# Mutating a helical minibinder against a Boletus IPT/TIG domain-containing protein

The target, possibly one domain of this Boletus protein: MFAKLSALALFLASAAAQSTITVPDQADWGDVILVKFGGFVKDVFGGNVNVDLILTGMNTPQTYLIGYQTPVYSGVIKVVLPYVVDQGAQYQLVAANLNEGYDYARSNIITVN

The starting 73-residue minibinder: GRRERIRALREEFRPRLEEAAGEEPFSWEAFNEITRELQERINAIDSSRLTPAERRELLRFLADIFREALERQ

The site centered on a target strand, T63 to G67, with P61, Q62 and Y68 in the flanking loops and I54, L98 and the P82–D86 stretch nearby. The binder met it mainly with helices 2 and 3.

All structures and outcomes here were computed, so they are predictions of binding rather than measurements. Each mutant was compared with the parent, the best design up to that point.

## 1. W28→L and R49→D

W28 of helix 2 lay against target L65, I66 and G67, and loop residue R49 against target P61. The mutant ranked far worse and could not be placed reliably. Leucine probably covered too little of the strand, though the charge reversal may also have mattered.

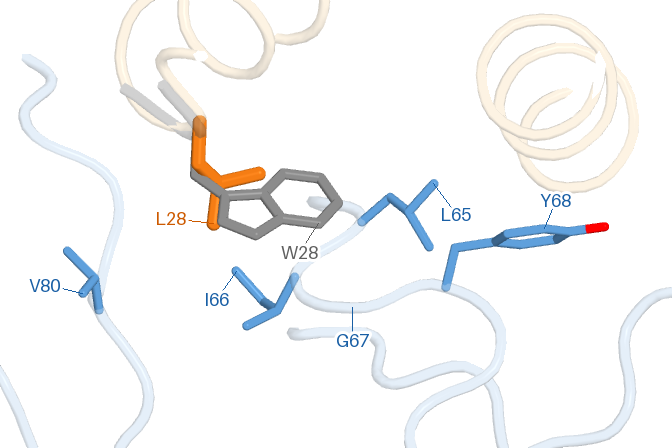
W28→L near target L65, I66 and G67, with the old side chain gray, the new one orange and the target blue. Throughout, dashed lines are the polar contacts of just the one model drawn; the text counts only contacts that most of the models share.

## 2. A63→L and R67→G

In helix 3, A63 rested on target Y68, which R67 only grazed. Predicted affinity fell sharply. L63 added contact with target L98, but binder T35 lost target Y64. Leucine may have displaced the helix, or glycine destabilized it.

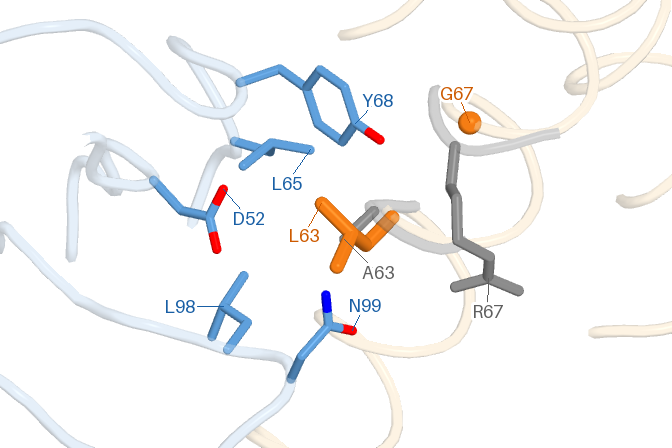
A63→L and R67→G near target Y68 and L98.

## 3. N43→E and L59→H

N43 of helix 2 skimmed target P61 and Q62, while L59 of helix 3 sat among target I54, T63, L65 and L98. The pair was computed to be very unfavorable, leaving no dependable pose. Polar histidine likely suited that largely hydrophobic patch poorly.

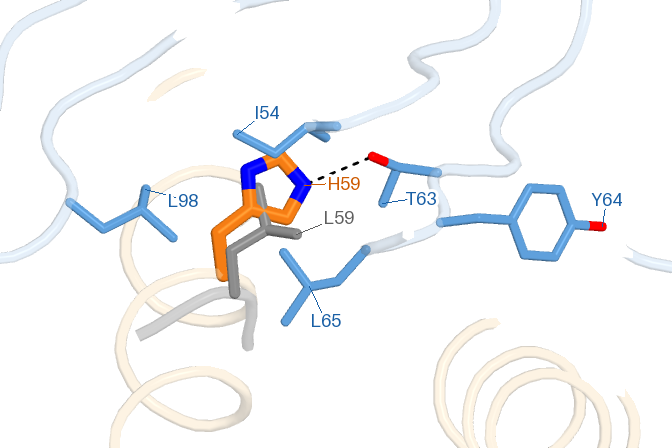
L59→H among target I54, T63, L65 and L98.

## 4. R55→M and R60→Y

On helix 3, R55 hydrogen-bonded to target T56 and the P61 backbone, and R60 touched target N99. The mutations were predicted to weaken binding greatly, and the binder's placement became uncertain. Losing two positive, hydrogen-bonding side chains may have been responsible.

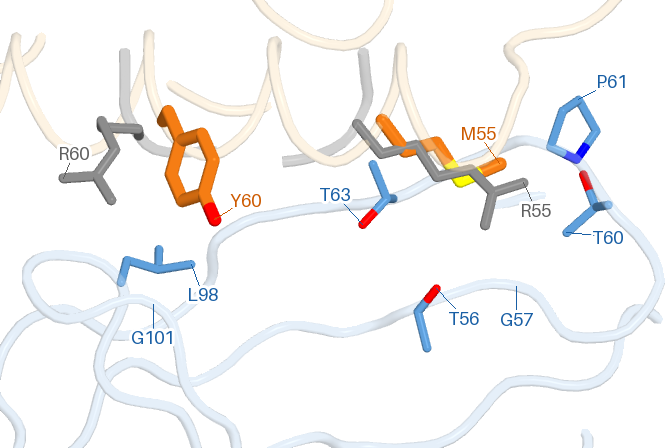
R55→M and R60→Y near target T56, P61 and L98.

## 5. R36→V and A63→M

R36 of helix 2 lay along target Y64, and A63 against target Y68. This mutant ranked far worse, with no convincing complex. Valine is a poor helix former, and methionine, like leucine earlier, may have been too large at 63.

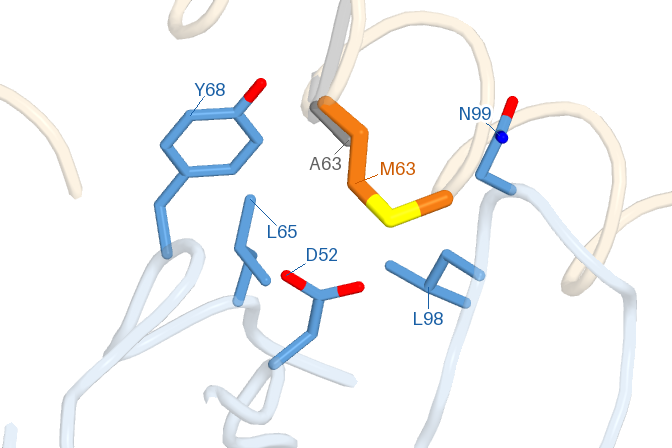
A63→M, laid onto the parent's pose, near target L65, Y68 and L98.

## 6. R55→M and L70→F

Besides its hydrogen bonds, R55 leaned on target P61 and T63; L70, late in helix 3, met target Y68. Predicted affinity dropped steeply, and no reliable pose emerged. The recurrence of M55 cast suspicion on it, without clearing the bulkier F70.

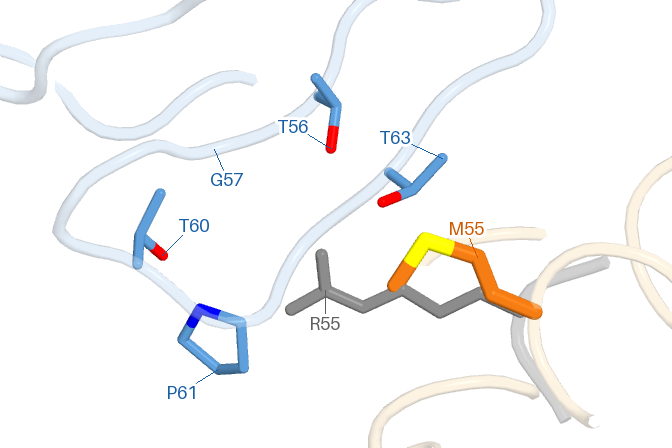
R55→M near target T56, P61 and T63.

## 7. E29→K and R55→K

E29 of helix 2 had no persistent target contact, whereas R55 hydrogen-bonded to target T56 and P61. The mutant ranked better and became the parent. K29 reached target Y83, and K55 stayed against target P61 and T63 without arginine's hydrogen bonds. Those bonds were apparently dispensable, so methionine may instead have lacked a useful charge. Either lysine could have supplied the gain.

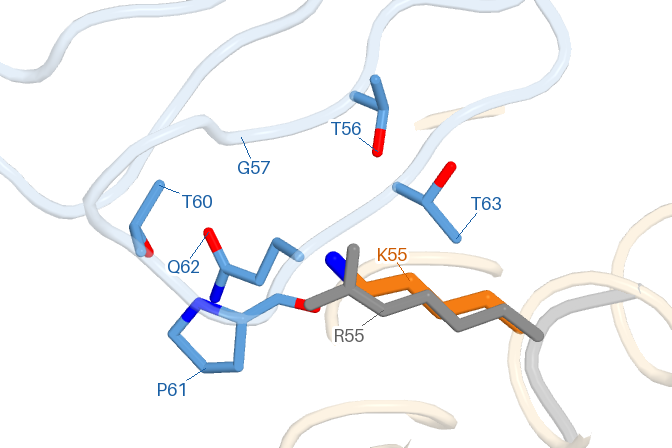
R55→K near target T56, P61 and T63.

## 8. R36→Y and F66→Y

R36 now touched target Y64 and V85, and F66 of helix 3 touched target L65 and Y68. The pair was predicted to be harmful. Y36 met target Q62, Y64 and V84, but binder Y66 and L62 both lost target L65. The added hydroxyl at 66 may have fitted poorly beside that leucine.

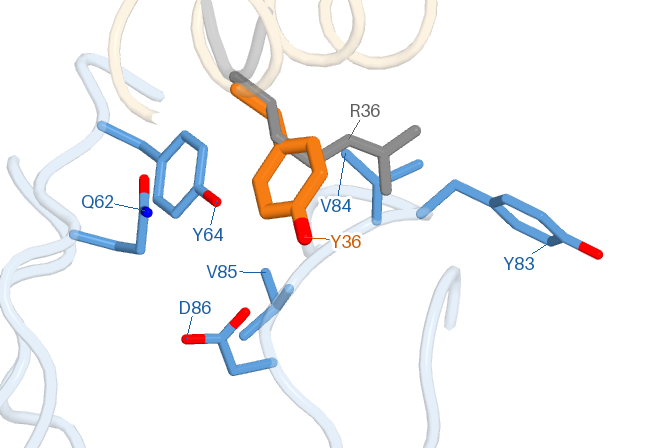
R36→Y near target Q62, Y64 and V84.

## 9. K29→M and F66→W

K29 rested on target Y83, and F66 spanned target L65 and Y68. Predicted affinity fell a long way, with no trustworthy placement. Tryptophan perhaps overfilled the space, though the loss of lysine could have contributed.

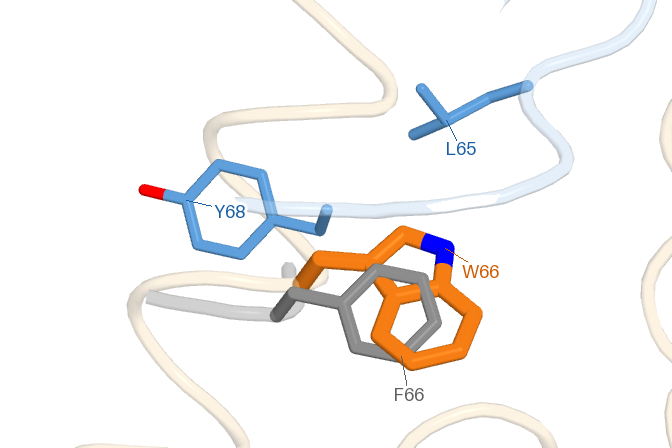
F66→W beside target L65 and Y68.

## 10. E33→S and L70→I

E33 of helix 2 made no lasting target contact, and L70 touched target Y68. The mutant ranked worse. S33 stayed clear and I70 kept the tyrosine, so the contacts did not explain it. Both new residues favor helices less, which may have counted.

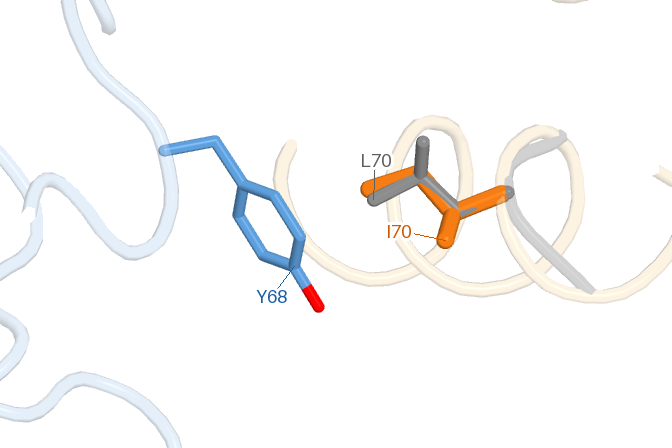
L70→I beside target Y68.

## 11. W28→I and K29→I

W28 covered target L65 to G67, while K29 met target Y83. The changes were computed to be strongly unfavorable, and the pose was unresolved. As with leucine, a smaller aliphatic residue at 28 probably could not replace a flat indole over the glycine-bearing strand.

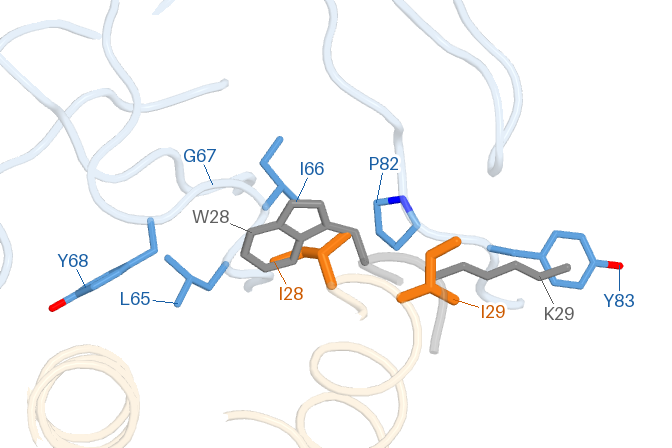
W28→I and K29→I near target L65, I66, G67 and Y83.

## 12. Q39→N and E40→K

In helix 2, Q39 lay against target Q62 and T63 and hydrogen-bonded to the T63 backbone; E40 brushed target Q62. Predicted affinity fell. N39 kept the bond but lost its packing against target T63, perhaps for want of one methylene. New contacts, including K40 with target V85 and a K55 hydrogen bond to the target T60 backbone, did not rescue the mutant.

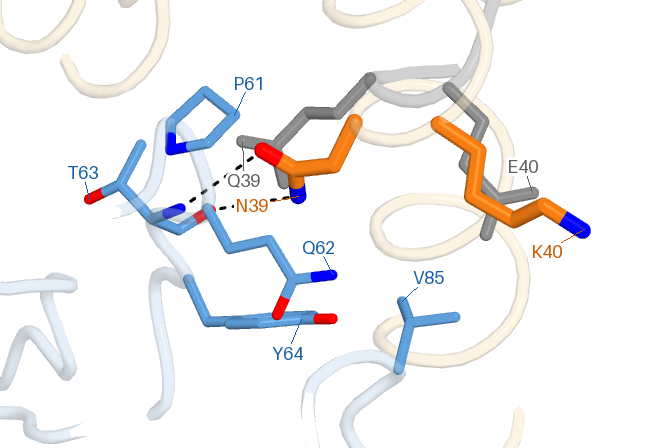
Q39→N and E40→K near target Q62, T63 and V85.

## 13. N32→S and K55→M

N32 of helix 2 touched target Y64 and hydrogen-bonded to the L65 backbone; K55 lay on target P61 and T63. The mutant ranked far worse and had no well-defined pose. Serine may have been too short to reach the strand, but M55 was again a suspect.

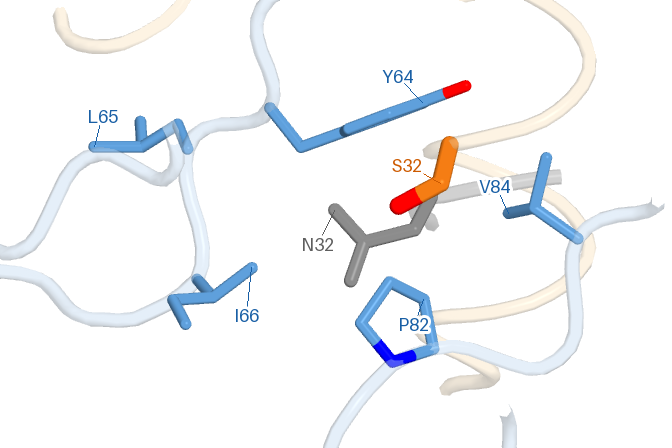
N32→S near target Y64, L65 and P82.

## 14. L59→Y and L62→F

L59 occupied the patch between target I54, T63, L65 and L98, and its helix 3 neighbor L62 also touched target L65. The pair was predicted to be very harmful, giving no credible complex. Two aromatic rings likely crowded a space suited to leucines.

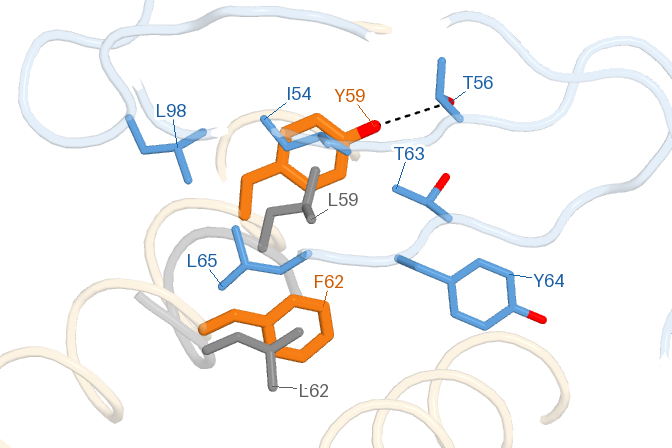
L59→Y and L62→F near target I54, T63, L65 and L98.

## 15. R36→E and F66→M

R36 contacted target Y64 and V85, and F66 target L65 and Y68. The mutations were predicted to weaken binding. E36 met target Y64 and V84, while M66 kept only target Y68. Binder A63 gained target L98, and binder R67 gained target Y68. Glutamate may have been repelled by nearby target D86.

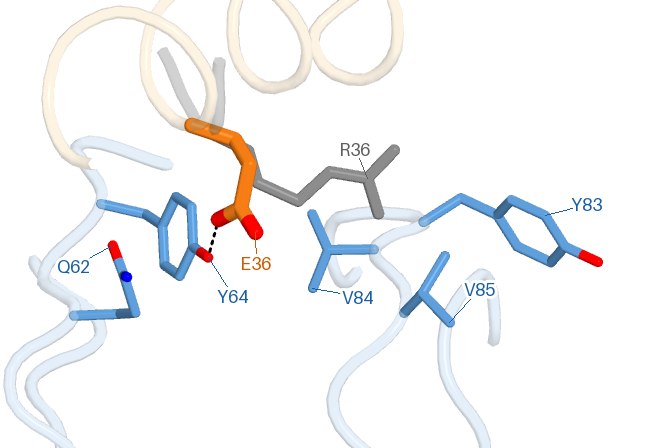
R36→E near target Y64, V84 and V85.

## 16. Q39→S and L70→P

Q39 hydrogen-bonded to the target T63 backbone, and L70 sat against target Y68. Predicted affinity plunged, and the binding mode was uncertain. Proline probably disrupted the end of helix 3, while serine may have fallen short of the strand.

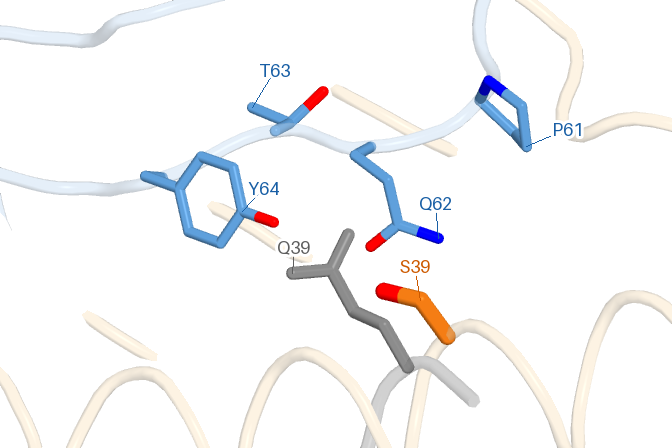
Q39→S near target Q62 and T63.

## 17. L50→M and F66→M

Loop residue L50 grazed target P61, and F66 lay across target L65 and Y68. Predicted affinity rose, and this mutant became the parent. M50 remained peripheral and M66 touched only target Y68, which binder W28 and R67 now also engaged. Flexible methionine may have let its neighbors settle around the tyrosine, although M50 could share the credit. The result also pointed to E36 as the likelier liability in mutant 15.

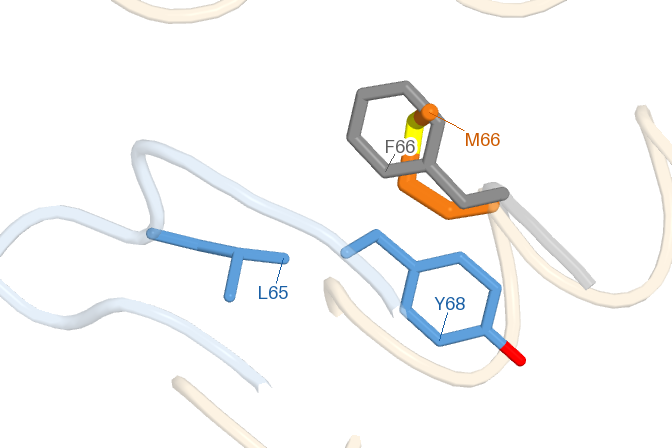
F66→M beside target L65 and Y68.

## 18. K29→E and R67→K

K29 leaned on target Y83, and R67 on target Y68. The pair was predicted to be harmless, ranking about level with the parent, which was kept. E29 touched target Y83 and hydrogen-bonded to its backbone, while K67 hardly reached target Y68. Unless the effects cancelled, positive charge at 29 seemed unnecessary.

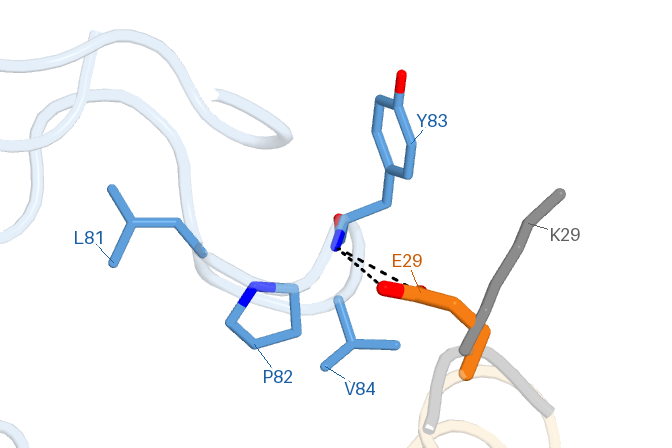
K29→E near target P82, Y83 and V84.

## 19. M50→F and R67→M

M50 lightly brushed target P61, and R67 rested against target Y68. The mutant ranked far worse, with no reliable arrangement to inspect. Phenylalanine may have disturbed the loop, or position 67 may have needed a positive charge, which would fit the glycine and lysine results too.

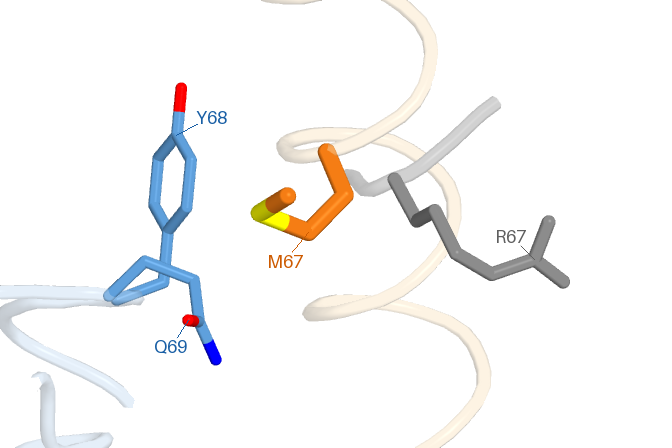
R67→M near target Y68 and Q69.

## The final design and what the predictions favor

The best design was mutant 17, carrying E29→K, L50→M, R55→K and F66→M. It ranked far better than the start and had a confidently predicted interface.

Its sequence: GRRERIRALREEFRPRLEEAAGEEPFSWKAFNEITRELQERINAIDSSRMTPAEKRELLRFLADIMREALERQ

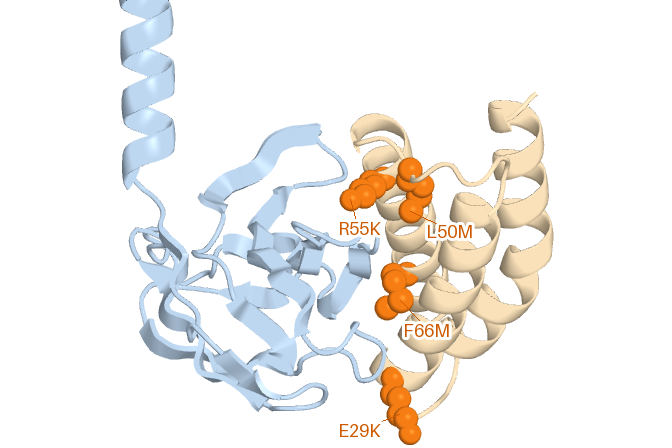
The final complex, with the target pale blue, the binder pale orange and side chains changed from the start as orange spheres.

Because mutations came in pairs, preferences at single positions remain inferences. On binder helix 2, the predictions favored a broad aromatic at 28 over target L65 to Y68, and amides of matching reach, N32 and Q39, bonded to the strand backbone. They also favored arginine at 36, which in the final design lay on target Y64 and V84 and formed a salt bridge with target D86.

On binder helix 3, they favored lysine at 55 beside target P61 and T63, and leucines at 59 and 62 on the hydrophobic patch around target L65. Target Y68 was best surrounded by the binder's small A63, flexible M66, basic residue 67 and L70. Binder position 29 appeared to accept either charge.

The predictions argued against shrinking binder residues 28, 32 or 39, placing rings at 59 or 62, enlarging 63 or 66, removing positive charge at 36, 55 or 67, and putting glycine or proline into helix 3.